# Fitting a minibinder to the DH domain of Rho guanine nucleotide exchange factor 38

This site on the DH domain of human Rho guanine nucleotide exchange factor 38 poses a problem of mixed chemistry. Its helices display hydrophobic side chains among charges and amides, so a binder must cover nonpolar surface while compensating polar groups for the water they lose. All structures and outcomes described here were computed, and none was checked by experiment.

Target sequence: KREKIIKELIQTEKDYLNDLELCVREVVQPLRNKKTDRLDVDSLFSNIESVHQISAKLLSLLEEATTDVEPAMQVIGEVFLQIKGPLEDIYKIYCYHHDEAHSILESYEKEEELKEHLSHCIQSLKKIYMQEGKPNLLDMGSLMIKPIQRVMKYPLLLCELRNSTPPSHPDYRALDDAFAAVKDINVNINEL

Starting 64-residue binder: MMKKFTKMWFWFLEEAGKSDSRRLKELAMELWITMFLAHHRNPEAYKDELESLVREQREIIESQ

Computed backbone of the complex, before any changes:
């Protein structure tokens, strides 16, 4: 069960990183290339490139801790403890600006020209999602909330992982500490 | 008001982590997201939804 949860953590981080990569490549970069003062891409997406970078770092550390490593020597909790500072800082920025980004998106969707630019990018991304067998993407708002949804998954996954880890395992204490740390990150984000 | 939902969310996280119930895990996530939206937008607009999520999660936990 522990090994199954570790595989889930890694696979879902890969899936999330792919969502971020597609968002940056198919939406953020094309909107920046329009070079119009009418679209404030930074306000819509905040520090999403940093969110991508910290997710990539997390995945790298998780793979380093697990690839060709005996299960008894795999320590996942320390991975989260190692990056908890940047993880919190980066997700706080993204989440703090979400309400503003939501309001700006709504204002752009009232203007026909801007609405068409946004629609074009999201339609392109929807086609890629269909080709990759991903769940259908409803709209731009659904894309923008994905980092917020992801940051909540960490305490749930770590709680499950700790509960499946024998107390005698070297990872147990680190997982308990990591669960507390990511739980605090989520509380701090909600209380901004 | 949001402090009580935070305490309920802590409890639901622990219970979801112990359970094989996919529904409990989904509800814990849904509660957090709704708390986030409520806090950053308008708590009163989300009050009934938050109370419904807490009620459903409590009922499932107590039935186990």
């Amino acid at each position: 069960k522990r090994e199954k949860i570790i595989k889930e953590l890694i696979q879902t981080e890969k899936d999330y990183l792919n969502d971020l990569e597609l968002c940056v490549r198919e939406v953020v970069q094309p909107l920046r290339n329009k070079k119009t003062d009418r679209l404030d891409v930074d306000s819509l997406f905040s520090n999403i490139e940093s969110v991508h970078q910290i997710s990539a770092k997390l995945l790298s550390l998780l793979e380093e801790a697990t690839t060709d490593v005996e299960p008894a020597m795999q320590v996942i909790g320390e991975v989260f403890l190692q990056i908890k500072g940047p993880l919190e800082d980066i997700y706080k920025i993204y989440c703090y600006h979400h309400d503003e980004a939501h309001s700006i998106l709504e204002s752009y969707e009232k203007e026909e020209e801007l609405k068409e630019h946004l629609s074009h990018c999201i339609q392109s991304l929807k086609k890629i999602y269909m080709q990759e067998g991903k769940p259908n993407l409803l709209d731009m708002g659904s894309l923008m909330i994905k980092p917020i949804q992801r940051v909540m998954k960490y305490p749930l996954l770590l709680c499950e992982l700790r509960n499946s880890t024998p107390p005698s395992h070297p990872d147990y204490r680190a997982l308990d500490d990591a669960f507390a740390a990511v739980k605090d990150i989520n509380v701090n984000i909600n209380e901004l | 008001m949001m402090k009580k939902f935070t305490k309920m969310w802590f409890w639901f996280l622990e219970e979801a982590g112990k359970s094989d119930s996919r529904r409990l895990k989904e509800l814990a996530m849904e509660l957090w997201i709704t708390m986030f939206l409520a806090h950053h937008r308008n708590p009163e607009a989300y009050k009934d939804e938050l109370e419904s999520l807490v009620r459903e999660q409590r009922e499932i936990i107590e039935s186990q």

Each round applied one or two swaps to the running best binder, initially this starting design.

## Helix 1 and the central patch

In round 1, variant E14W was predicted to behave as a severely compromised binder. The binder's Glu14 had formed a salt bridge with target Arg162 and rested against Phe179. The variant could not be placed reliably, so its contacts were unknown, but losing the charge pair was a plausible cause. Glu14 stayed.

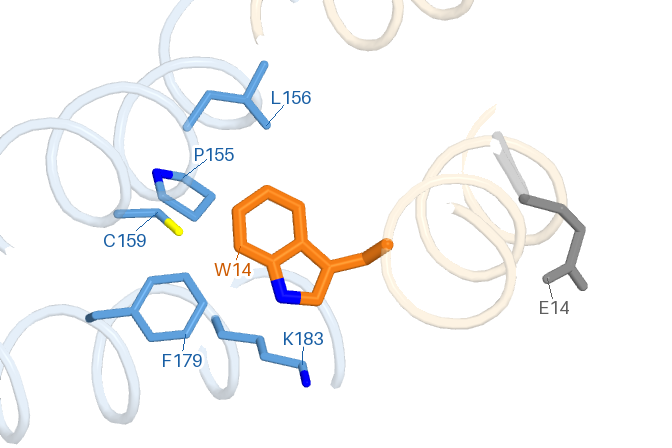
E14W near target Leu156, Cys159 and Phe179, with the old binder laid onto the new pose (old side chain gray, new one orange, target residues blue). In every panel, a dashed line is a polar contact in that particular model; the text follows the consensus of the predictions, so the two can differ.

Round 2 examined L13W+W32V, and predicted binding fell far below the running best. Binder Leu13 had nestled among target Pro155, Leu156, Phe179 and Lys183; tryptophan traded Phe179 for Asn186 and hydrogen-bonded to the Met152 backbone. Binder Trp32 had spanned target Ile148, Met152, Asn186, Ile189 and Asn190, with a hydrogen bond to Asn186, whereas valine reached only Met152. Either swap could have done the damage, and both were discarded.

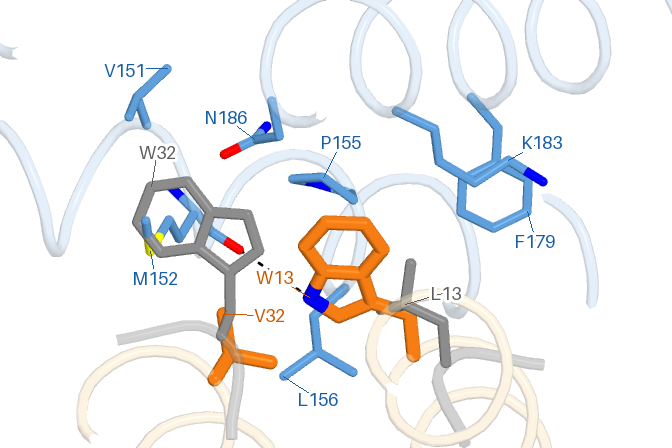
L13W+W32V beside target Met152, Pro155, Phe179 and Asn186.

## Along helix 2

Per the model, M35S+R41H in round 3 probably left recognition of the target intact. Binder Met35 had only grazed target Asn190, while serine hydrogen-bonded to it. Binder Arg41's salt bridge to target Asp99 gave way to a histidine that hydrogen-bonded to Asp99 and touched His102. Gains and losses may have cancelled, and neither swap was kept.

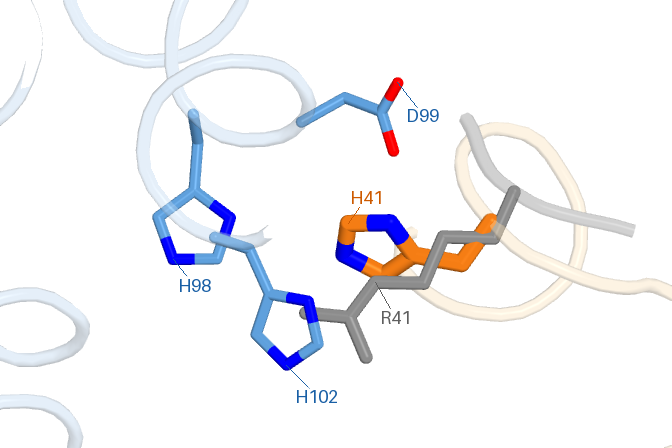
R41H with target His98, Asp99 and His102.

In round 4, predicted affinity after H39Y stood above that of the running best. Binder His39 had hydrogen-bonded to the backbone of target Asn190 and Leu192. Tyrosine gave up those bonds but still lay against Asn190 and Glu191, while binder Arg41 added packing against target Asp99. The larger ring may have covered this edge better, though the contacts did not clearly explain the gain. Tyr39 was carried forward.

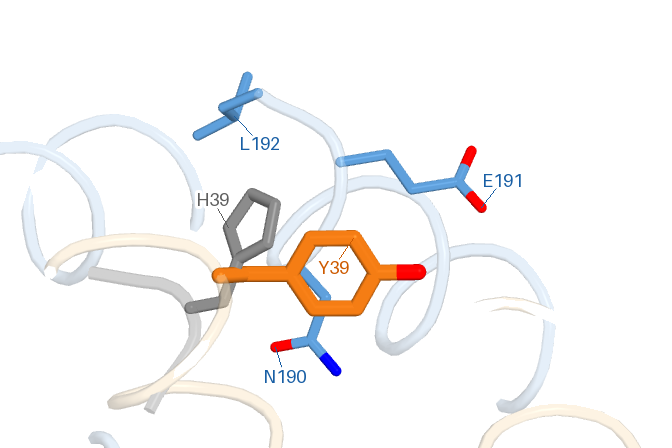
H39Y next to target Asn190, Glu191 and Leu192.

Against the target, W32N made for a better predicted binder in round 5. Binder Trp32 had covered a broad patch that included target Ile148, Val151, Met152 and Ile189. Asparagine kept the Met152 contact and hydrogen-bonded to target Asn186 and Asn190, while binder Ile33 and Phe36 also settled against Met152. An amide can both donate and accept hydrogen bonds, which probably suited the two target asparagines in a way the earlier valine could not. Asn32 was adopted.

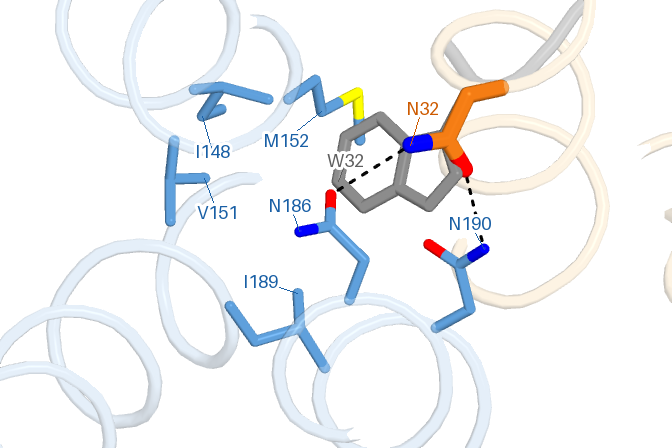
W32N among target Met152, Asn186, Ile189 and Asn190.

In round 6, variant K3H+L37F behaved in the model as a slightly improved binder. Binder position 3 made no lasting target contact with either side chain. Leu37 had made none either, but phenylalanine reached target His98 and Ile145. That added surface offered a possible explanation, although neither swap was tried alone. Both were kept.

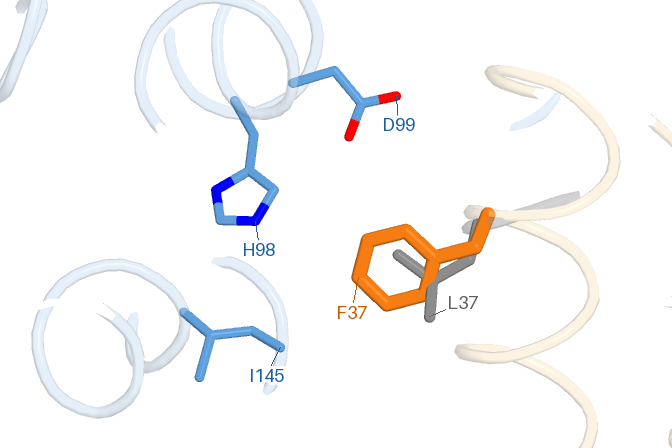
L37F near target His98, Asp99 and Ile145.

## The periphery and the Met152 patch

Round 7 examined K18A, and the result was predicted parity in binding with the running best. Lysine and alanine at this binder position both merely brushed target Asn163, suggesting that the long, charged side chain contributed little. Lys18 remained.

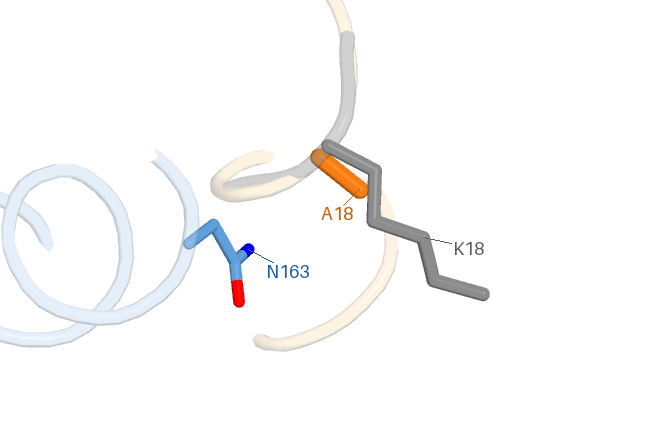
K18A beside target Asn163.

Per the model, K4A+I33L in round 8 probably left recognition unchanged. Binder position 4 had no persistent partner on the target before or after. Binder Ile33 had touched target Ile145 and Met152, and leucine held only Met152, apparently an adequate hydrophobic substitute. The pair was not retained.

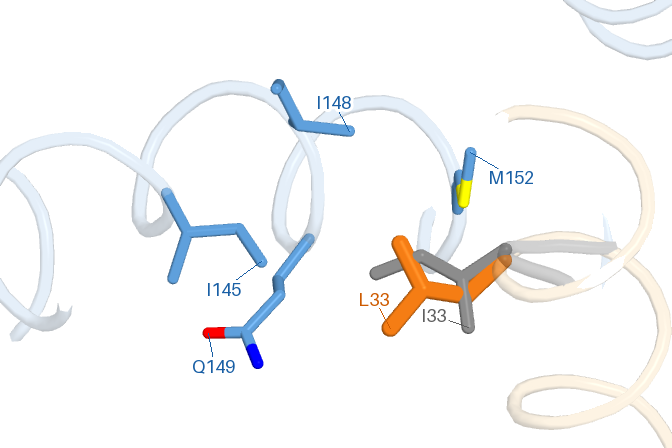
I33L with target Ile145, Ile148, Gln149 and Met152.

In round 9, computed affinity after K18A+Y39R stood below that of the running best. Binder Ala18 again only skimmed target Asn163, and its neutral showing alone pointed to Y39R as the cause. Arginine lay against target Asn190 and Glu191 as tyrosine had, but binder His40 lost its hydrogen bond to the Asn190 backbone. A flexible chain may have supported this edge less well than a ring. Both swaps were dropped.

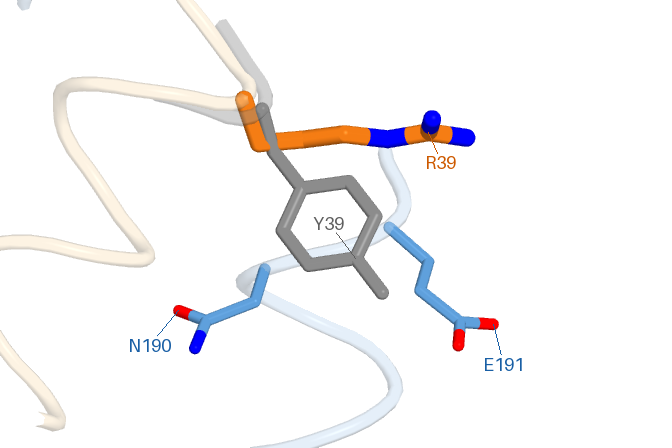
Y39R alongside target Asn190 and Glu191.

Q57M, in round 10, made for an essentially unchanged binder in the prediction. Neither glutamine nor methionine at this site on binder helix 3 engaged the target steadily, and contact shifts along helix 2 had no evident net effect. Gln57 stayed.

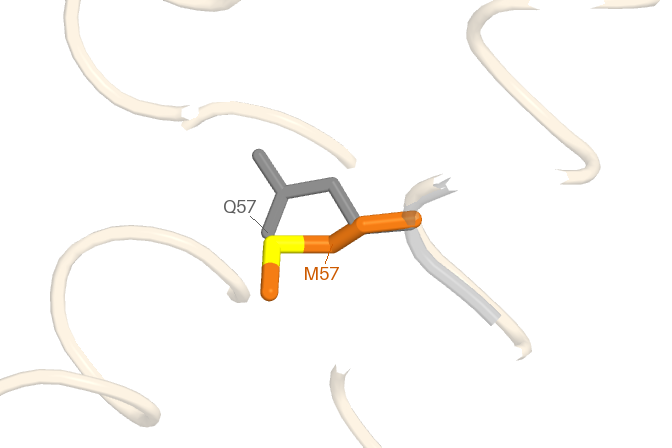
Q57M, with no target residue near enough to draw.

## The flanking charges

In round 11, variant E14Y was predicted to behave as a far weaker binder. The swap removed binder Glu14's salt bridge to target Arg162, and no trustworthy pose emerged. Two neutral aromatics had now fared alike here, suggesting a need for the carboxylate, although their bulk could also have been responsible. Glu14 was retained.

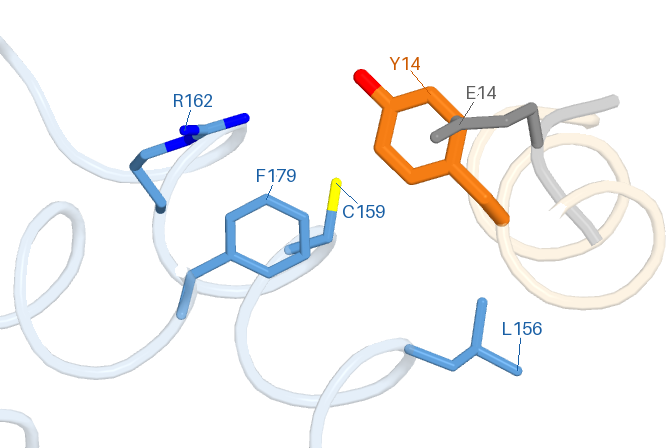
E14Y near target Cys159, Arg162 and Phe179, with the old binder laid onto the new pose.

Round 12 examined F36Y+R41Y, and the result was a loss in predicted binding. Binder Tyr36 kept phenylalanine's contacts with target Cys95, Ile148, Met152 and Ile189 and added a hydrogen bond to the Cys95 backbone. Binder Tyr41 scarcely reached target Asp99, arginine's former salt-bridge partner. The lost pairing, the cost of burying a hydroxyl, or both could have mattered. Neither swap was kept.

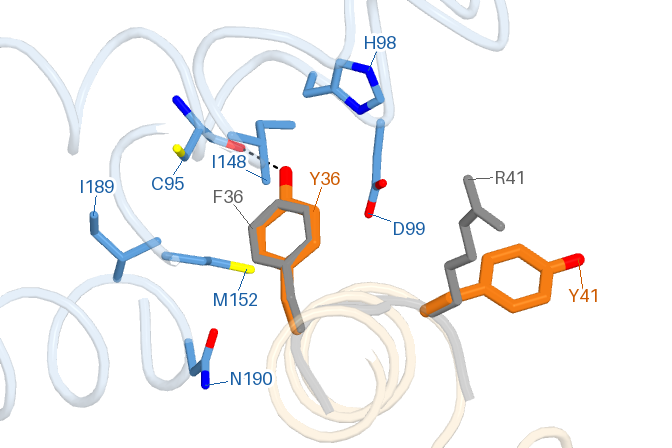
F36Y+R41Y among target Cys95, Asp99, Ile148 and Ile189.

## The middle of helix 2

Per the model, M35Y in round 13 probably impaired recognition of the target. Tyrosine pressed against target Asn190, which methionine had hardly reached, but binder Asn32 lost its hydrogen bond to target Asn186. Since serine had been tolerated here in an earlier pair, the ring may have crowded the neighboring amides. Met35 stayed.

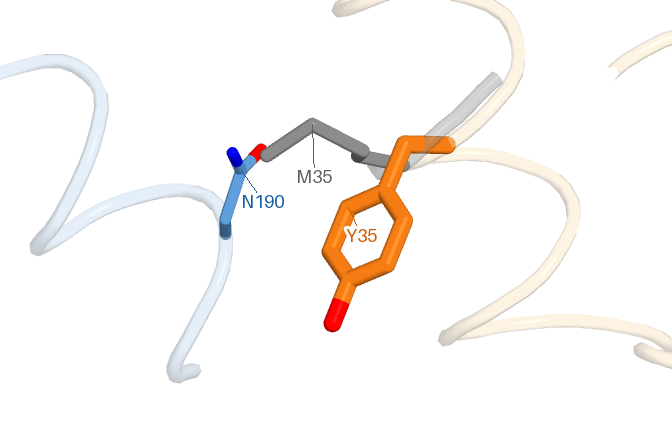
M35Y beside target Asn190.

In round 14, predicted affinity after M29V+I33L stood slightly above that of the running best. Binder Met29 had contacted target Met152 and Lys153, and valine kept only Lys153. Binder Leu33 preserved isoleucine's contacts with target Ile145 and Met152, unlike in round 8. The two side chains may have fitted better together, but the contacts did not account for the small gain. Both were kept.

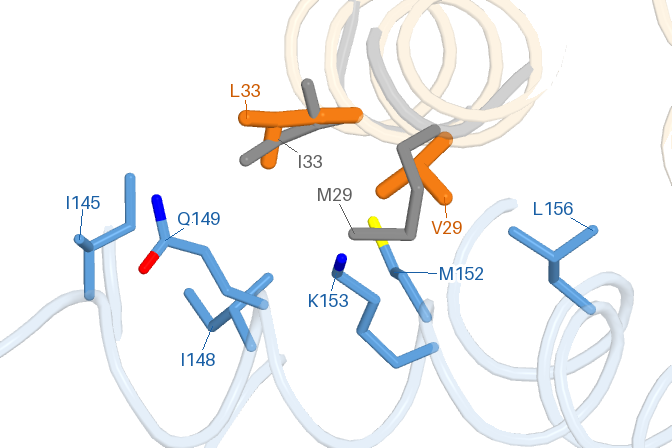
M29V+I33L with target Ile145, Met152 and Lys153.

## The interface as a whole

The best design combined K3H+M29V+W32N+I33L+L37F+H39Y. It had a confidently modelled interface and was predicted to bind far better than the start.

Final sequence: MMHKFTKMWFWFLEEAGKSDSRRLKELAVELNLTMFFAYHRNPEAYKDELESLVREQREIIESQ

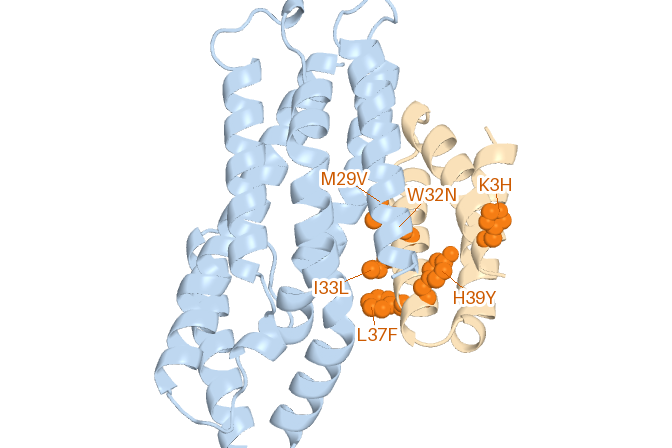
The final complex, with the target pale blue, the binder pale orange and side chains that differ from the start as orange spheres.

On binder helix 1, the predictions favored glutamate at 14, opposite target Arg162, and leucine at 13 against target Pro155, Leu156 and Phe179. Binder Trp9, Phe10 and Lys25 also held interface contacts, though they were never varied.

On helix 2, they favored a small amide at 32 for target Asn186 and Asn190, flanked by aliphatic side chains at 29 and 33 and phenylalanines at 36 and 37. Tyrosine at 39 covered target Asn190 and Glu191, histidine at 40 bonded to the nearby backbone, and position 41 appeared to need a partner for target Asp99.

The predictions argued against aromatics at binder positions 14 and 35, arginine at 39, and the pairs L13W+W32V and F36Y+R41Y. Overall, they favored matching the target's polar groups while keeping its hydrophobic center covered.